Editing a minibinder against a DUF1934 protein

The target is a DUF1934 domain-containing protein from Dolosicoccus paucivorans.

Target sequence: MKKDHLKIKTKQTIHYFNPTGYELHEEKVDATLIQLKTYTLLRYTNSKEQQISLKWYPNQNEIELKQPNGSFIFRPREITQTTYATPAGVWLLDVETQVVKWQNDDKRVHLTVNYTLSLHGEKLGKYEFTLQYEQ

Starting binder sequence: MTAAEKLKALLERLMEEDPKGAHKRIMAGLKATKDPDKRLEAGLTNLLEKGMDPEDAKALAKEVMNDEEERQVFISVLRKFIGLN

Folding the sequences together gives this model.
């Protein structure tokens, strides 16, 4: 087990059906990196004070993103379901993942996840999440 | 105010006044409707019935789902209401 402390940069891009309405959220935060044989784990606190746990499973090309109010599983070209808890109530979201790409060279890791969130078959938005760090 | 701006204000008011009730109404419409193309319209109809007669709510929900700008307003407000931004 190798444990490192480093800075990560995350970016979330949300595209609506109206191009002028897209949203972009970027942060740079401290993270703990833990590298195990079957997965890489990143743990960090986002700007909303939420504890985030992200696992990369290289053999499955799969990401598990845990947040306090729900866990997302990104499997390429698959639809997964997330129970998403809010003060108003619990929502069942469909997560359709188009791309999971983990690029690792000697100096940099760059993760890209492209996905669509839907509520009972109705698309809420198209998302691009990226995460990067230097080693 | 434009029609889209009036819609945004109405939806935000209904959701802010009673978040749990708004969730319940939206989910009831989504669950009761088997046609995937009509589920969000049904959820919106149920939400609007909180503030207007059922016939008017149904007519407005149909208008919203058939107008690109109004539909994007509803989806945007809904996404923010869920907290997915």
């Amino acid at each position: 087990m190798k444990k490192d402390h480093l800075k990560i940069k995350t970016k979330q891009t949300i595209h609506y059906f109206n191009p002028t309405g897209y949203e972009l959220h970027e942060e740079k935060v401290d993270a703990t990196l833990i590298q195990l044989k079957t997965y890489t784990l990143l743990r960090y606190t986002n700007s909303k004070e939420q504890q985030i746990s992200l696992k990369w499973y290289p053999n499955q090309n799969e990401i598990e993103l845990k947040q306090p109010n729900g866990s997302f599983i990104f499997r390429p070209r698959e639809i997964t379901q997330t129970t998403y808890a809010t003060p108003a109530g619990v929502w069942l979201l469909d997560v359709e993942t188009q791309v999971v790409k983990w690029q690792n060279d000697d100096k940099r890791v760059h993760l890209t996840v492209n996905y669509t969130l839907s509520l009972h078959g109705e698309k809420l938005g198209k998302y691009e999440f990226t995460l990067q760090y230097e080693q | 105010m434009t029609a889209a701006e009036k819609l945004k204000a109405l939806l935000e008011r209904l959701m802010e006044e009673d978040p749990k009730g708004a969730h319940k109404r939206i989910m009831a419409g989504l669950k009761a409707t088997k046609d995937p193309d009509k589920r969000l319209e049904a959820g919106l109809t149920n939400l609007l019935e909180k503030g207007m007669d059922p016939e008017d709510a149904k007519a407005l929900a149909k208008e919203v789902m058939n107008d690109e700008e109004e539909r994007q307003v509803f989806i945007s407000v809904l996404r923010k209401f869920i907290g997915l931004n």

All structures and binding effects here are computed predictions, with no experimental measurements behind them.

Q: Round 1 makes H23L in the starting binder, our initial reference. His23, in helix 2, lies against target Ala88, Gly89, Val90 and Trp91 and hydrogen bonds to the Val90 backbone. How does leucine fare?

A: It ranks far worse, and the binder cannot be placed reliably. Leucine has neither a flat ring nor a hydrogen-bonding group, which probably matters against this target strand.

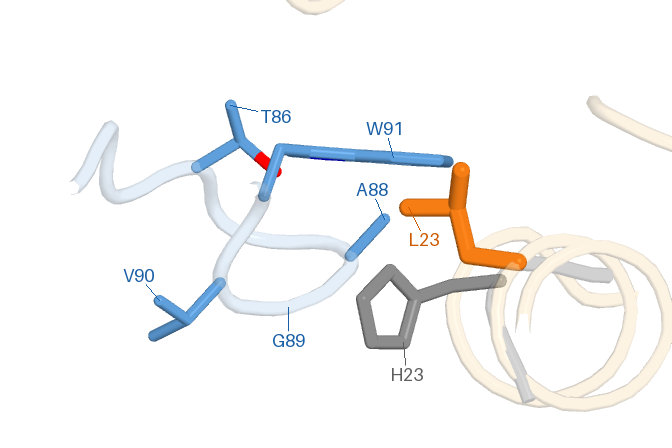
H23L overlaid on the earlier pose, with the old side chain gray, the new one orange, and target Thr86, Ala88, Gly89, Val90 and Trp91 blue. Throughout, dashed lines are the polar contacts of just the one model drawn; the description keeps to bonds found in a majority of the models.

Q: Binder Leu40, in helix 3, touches target Glu122. What does L40R do in round 2?

A: Computed binding goes down, and no dependable complex emerges. Arginine could in principle pair with the glutamate, but this position may need compact nonpolar packing instead.

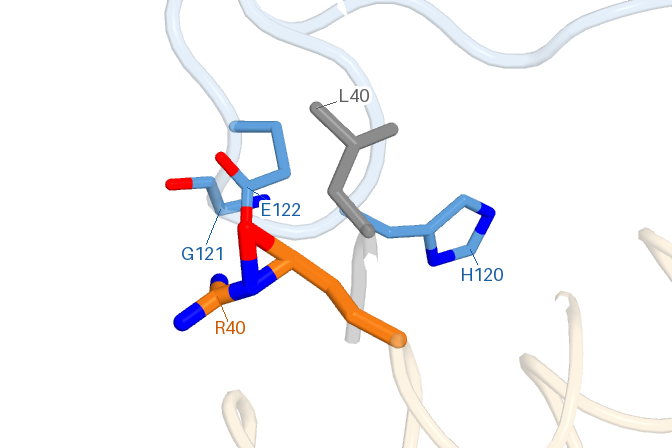
L40R near target His120, Gly121 and Glu122.

Q: Round 3 tries L40I+K50R in helix 3, where Leu40 meets target Glu122 and binder Lys50 has no lasting target contact. What happens?

A: The pair ranks better and becomes the reference. Ile40 still meets target Glu122, and binder Arg50 stays off the interface. The contacts do not explain the gain, and this round cannot separate the edits.

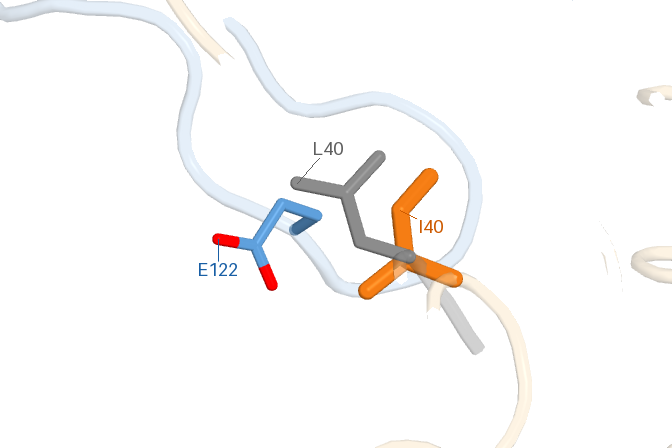
L40I beside target Glu122.

Q: Binder Met27 in helix 2 rests on target Trp91, and binder Arg39 in helix 3 on target His120. How does round 4's M27Y+R39M compare?

A: It is expected to be a much weaker binder, with no trustworthy placement. A rigid tyrosine may crowd the tryptophan, or the histidine may need its polar neighbor.

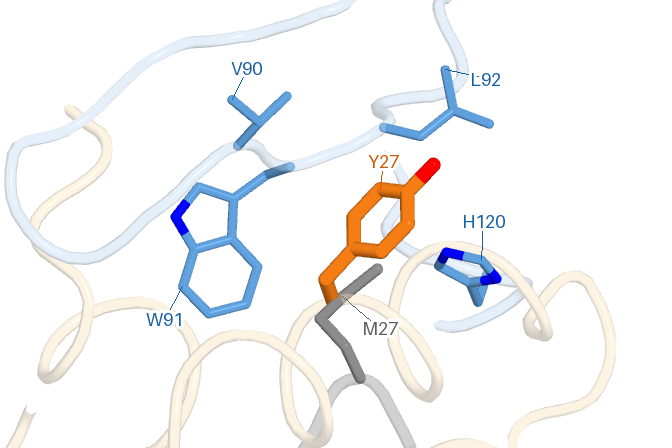
M27Y overlaid on the earlier pose, near target Val90, Trp91, Leu92 and His120.

Q: Round 5 makes K20Y+N85V. Lys20 in helix 2 touches target Ala88, while the binder's terminal Asn85 grazes target Glu23, His25 and Lys48. What follows?

A: Computed binding drops sharply, and the binding geometry becomes uncertain. Both edits put more hydrophobic groups at probably exposed sites, and either could be responsible.

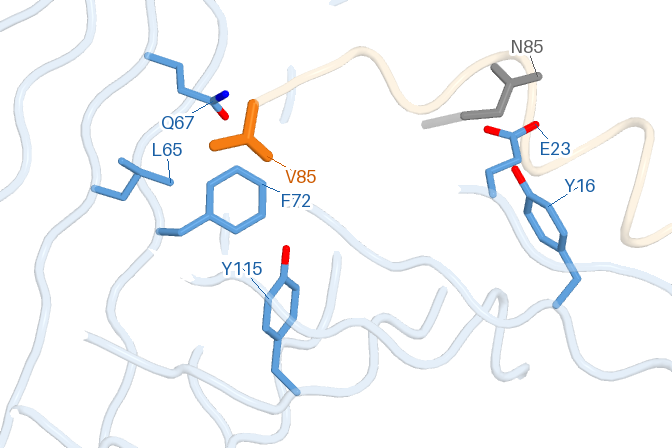
N85V overlaid on the earlier pose, with target residues including Tyr16, Glu23 and Phe72.

Q: Binder Ile82 in helix 5 contacts target Tyr84 and Trp91, whereas binder Leu10 in helix 1 is off the interface. How does L10M+I82M do in round 6?

A: It outperforms the reference in silico, and both edits are kept. Met82 retains target Trp91 and exchanges target Tyr84 for Leu124. Its flexible chain may fit this hydrophobic patch better, although L10M could also contribute.

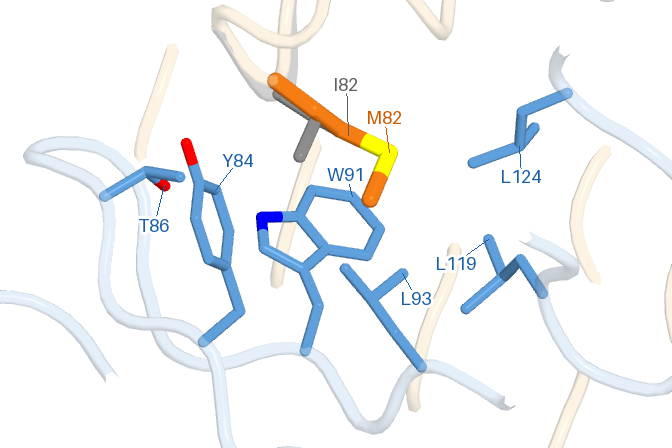
I82M among target residues including Tyr84, Trp91 and Leu124.

Q: Round 7 tests R50K+M65A. Binder Arg50 has no regular target partner, and Met65 in helix 4 only brushes target Glu122. Does it matter?

A: The pair ranks worse. Neither new residue holds a target contact, yet binder Met27, Lys31 and Arg39 gain interactions with target His120, while binder Ile26 loses target Trp91. Shrinking the methionine may shift how the helices sit, though the edits are not separated here.

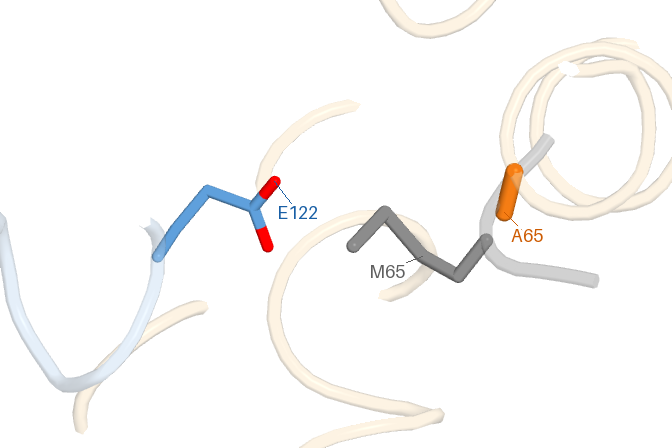
M65A near target Glu122.

Q: Round 8 tries H23Y, replacing the histidine that lies along target Ala88 to Trp91 and hydrogen bonds to the Val90 backbone. What does a different ring do?

A: The edit is computed to be unfavorable. Binder Tyr23 keeps the same partners and the backbone hydrogen bond, so the contacts leave the loss unexplained. Perhaps the longer side chain fits with some strain.

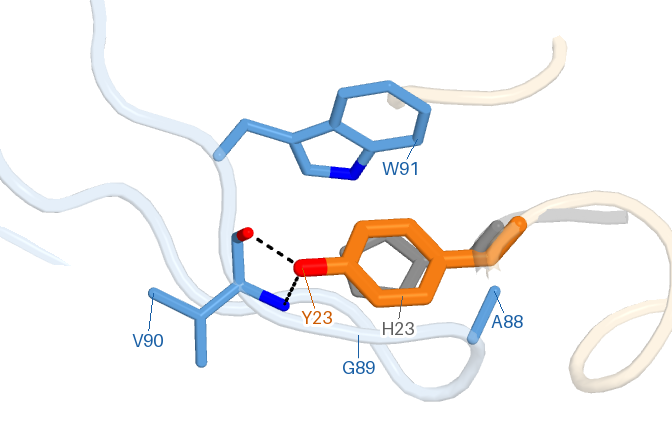
H23Y with target Ala88, Gly89, Val90 and Trp91.

Q: Round 9 combines H23Y+M65A, changing both the histidine along target Ala88 to Trp91 and the methionine that skims target Glu122. What is the result?

A: The design ranks far worse and has no reliable docked arrangement. Since H23Y alone costs less against the same reference, M65A appears to add harm, possibly by loosening the helical bundle.

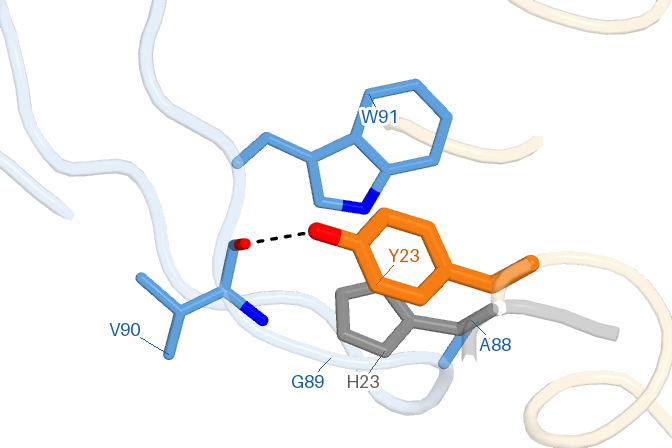
H23Y in the paired variant, with target Ala88, Gly89, Val90 and Trp91.

Q: Binder Ala3, in helix 1, makes no sustained contact with the target. How does A3K fare in round 10?

A: The variant is expected to be a stronger binder and becomes the reference. Lys3 also stays clear of the target, so contacts offer no explanation. An indirect effect of surface charge is possible.

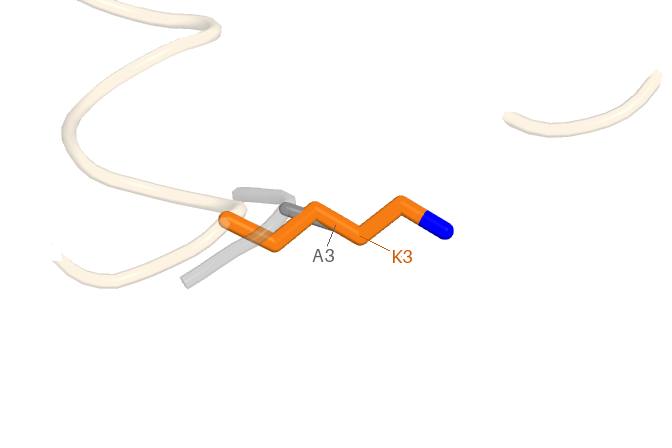
A3K, with no target residue close enough to draw.

Q: Round 11 makes H23F+L30E in helix 2. His23 lines target Ala88 to Trp91, bonding to the Val90 backbone, and binder Leu30 touches target Leu119 and His120. What happens?

A: Computed binding falls steeply, leaving no convincing pose. Phenylalanine cannot make the side-chain hydrogen bond, and glutamate would bring charge beside a leucine. Either might account for the loss.

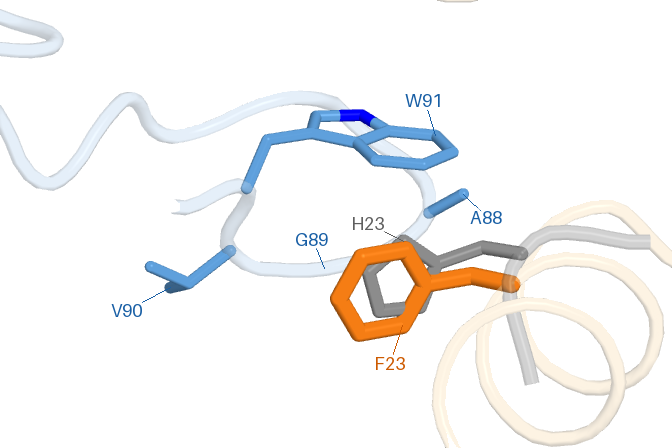
H23F with target Ala88, Gly89, Val90 and Trp91.

Q: Binder Ile26 in helix 2 touches target Trp91. Leu84, in the binder's tail, nestles against target Tyr84, Leu93 and Leu117, and its backbone hydrogen bonds to target Tyr127. What of I26F+L84V in round 12?

A: It underperforms in silico. Binder Phe26 keeps target Trp91 and adds Leu119, but binder Val84 retains only target Tyr84. Elsewhere in the binder, Leu78 and Arg79 gain contacts while Met27 and Glu68 lose them. Valine is probably too short for its patch, though the phenylalanine may share the blame.

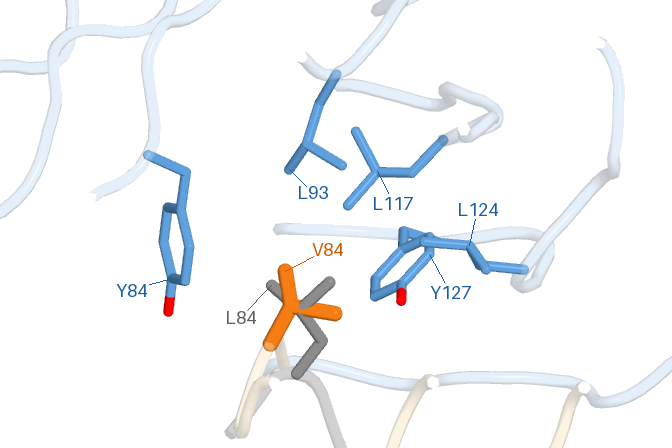
L84V with target Tyr84, Leu93, Leu117, Leu124 and Tyr127.

Q: Round 13 makes R50K alone, at a helix 3 position with no persistent target contact. How does it rank?

A: It ranks worse. Lys50 is also off the interface, but hydrogen bonds disappear between binder Glu68 and target Asn18, and between binder Leu84 and target Tyr127. Arginine may support the binder's shape, and it plausibly contributes to the gain in round 3.

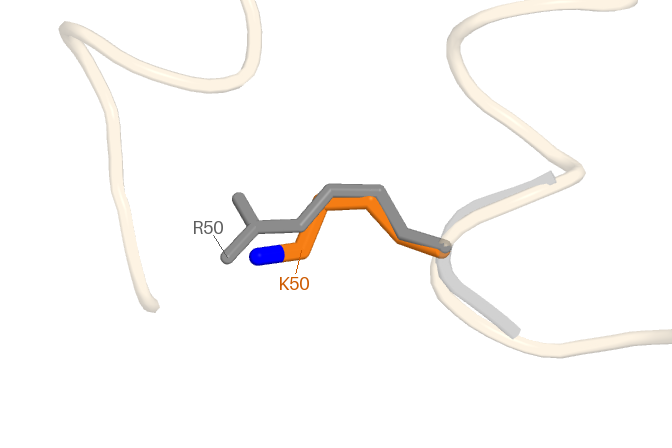
R50K, with no target residue within drawing range.

Q: Binder Glu70 sits in helix 5 without a steady target partner. What does E70L do in round 14?

A: Computed binding goes up, and the edit joins the reference. Leu70 gains no target contact, and binder Glu68 even loses its hydrogen bond to target Asn18, so contacts do not account for this. Leucine may favor the helix or ease repulsion in an acidic stretch.

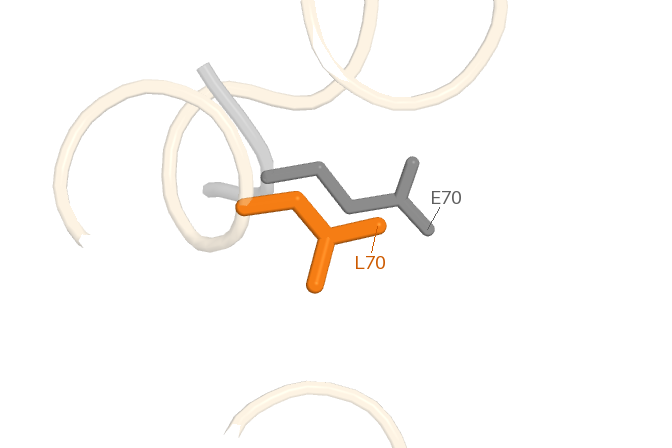
E70L, with no target residue near enough to show.

Q: Round 15 tries E68Y+Q72H. Both original helix 5 residues lean on Asn18 in a target loop. How do rings compare?

A: The variant is expected to be a weaker binder. His72 keeps the contact, but Tyr68 scarcely reaches it. Binder Asn85 picks up target His25 and Lys48, while binder Leu84 loses its bond to target Tyr127. Flexible polar chains may suit the loop better.

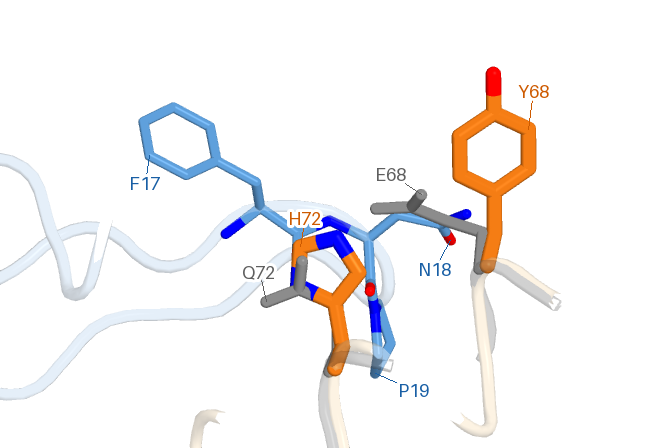
E68Y+Q72H beside target Phe17, Asn18 and Pro19.

Q: Round 16 makes K31R+L84M. Lys31 in helix 2 has no stable target contact, while binder Leu84 meets target Tyr84, Leu93 and Leu117 and bonds to Tyr127. What results?

A: The pair is computed to be unfavorable. Arg31 remains unengaged. Binder Met84 keeps the packing and adds target Leu124, and binder Asn85 gains target His25, but the backbone bond to target Tyr127 is gone. Leucine's shape may seat the tail better, though K31R cannot be ruled out.

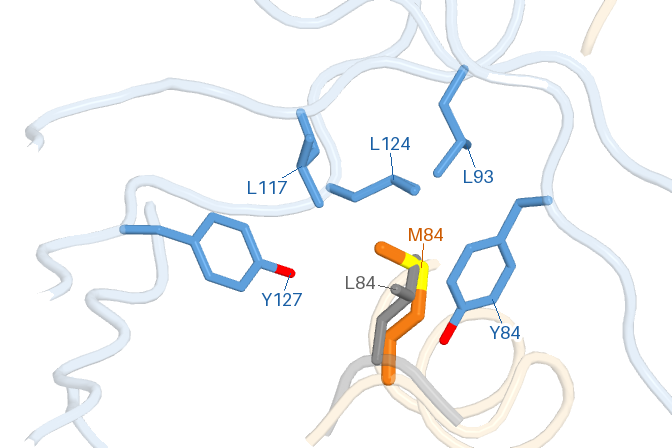
L84M with target Tyr84, Leu93, Leu117, Leu124 and Tyr127.

Q: Binder Pro19, at the start of helix 2, touches target Ala88. How does P19M fare in round 17?

A: It underperforms by a wide margin in silico. The binder adopts a different pose, with Met19 against target Pro87. Proline's compact, rigid ring probably helps position the helix beside this loop.

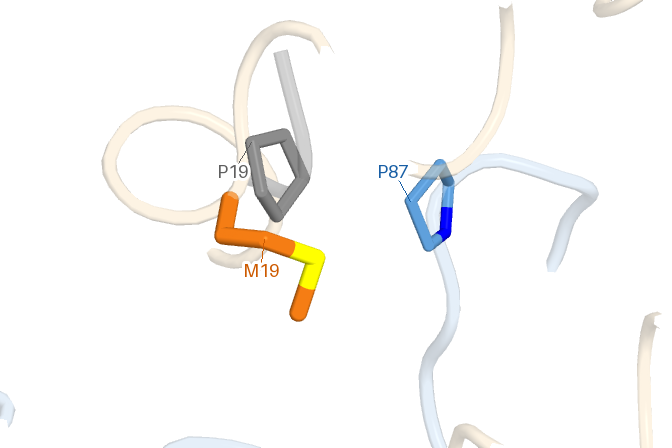
P19M near target Pro87, with the old binder overlaid on the new pose.

The best design overall comes from round 14. It carries A3K+L10M+L40I+K50R+E70L+I82M, ranks far better than the start and has a confidently predicted interface.

Final binder sequence: MTKAEKLKAMLERLMEEDPKGAHKRIMAGLKATKDPDKRIEAGLTNLLERGMDPEDAKALAKEVMNDEELRQVFISVLRKFMGLN

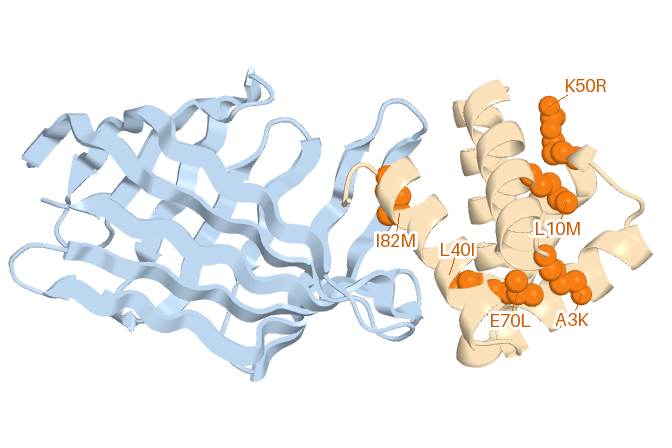
The final complex, with the target pale blue, the binder pale orange and side chains that differ from the start as orange spheres.

The predictions favor a binder that surrounds target Trp91 with nonpolar side chains, here binder Ile26, Met27, Leu78, Phe81 and Met82. They prefer histidine at binder position 23, bonded to the target Val90 backbone, and proline at 19, beside target Ala88. In the tail they favor Leu84, which reaches target Tyr84, Leu93 and Leu117 while its backbone bonds to Tyr127.

Around this center, the favored design sets flexible polar residues against the target: Arg39 on target His120, Glu68 and Gln72 on target Asn18, and Arg79 on target Tyr16 and the Leu124 backbone. Target Glu122 takes a salt bridge from binder Arg71 and nonpolar packing from binder Ile40 and Ile75. Away from the interface, binder Lys3, Arg50 and Leu70 are each preferred.

The predictions argue against arginine at binder position 40 and, less certainly because the edits are paired, against shrinking binder Met65 or Leu84 or adding aromatic rings at 20, 26, 27, 68 and 72. Extra contacts alone do not ensure better computed binding.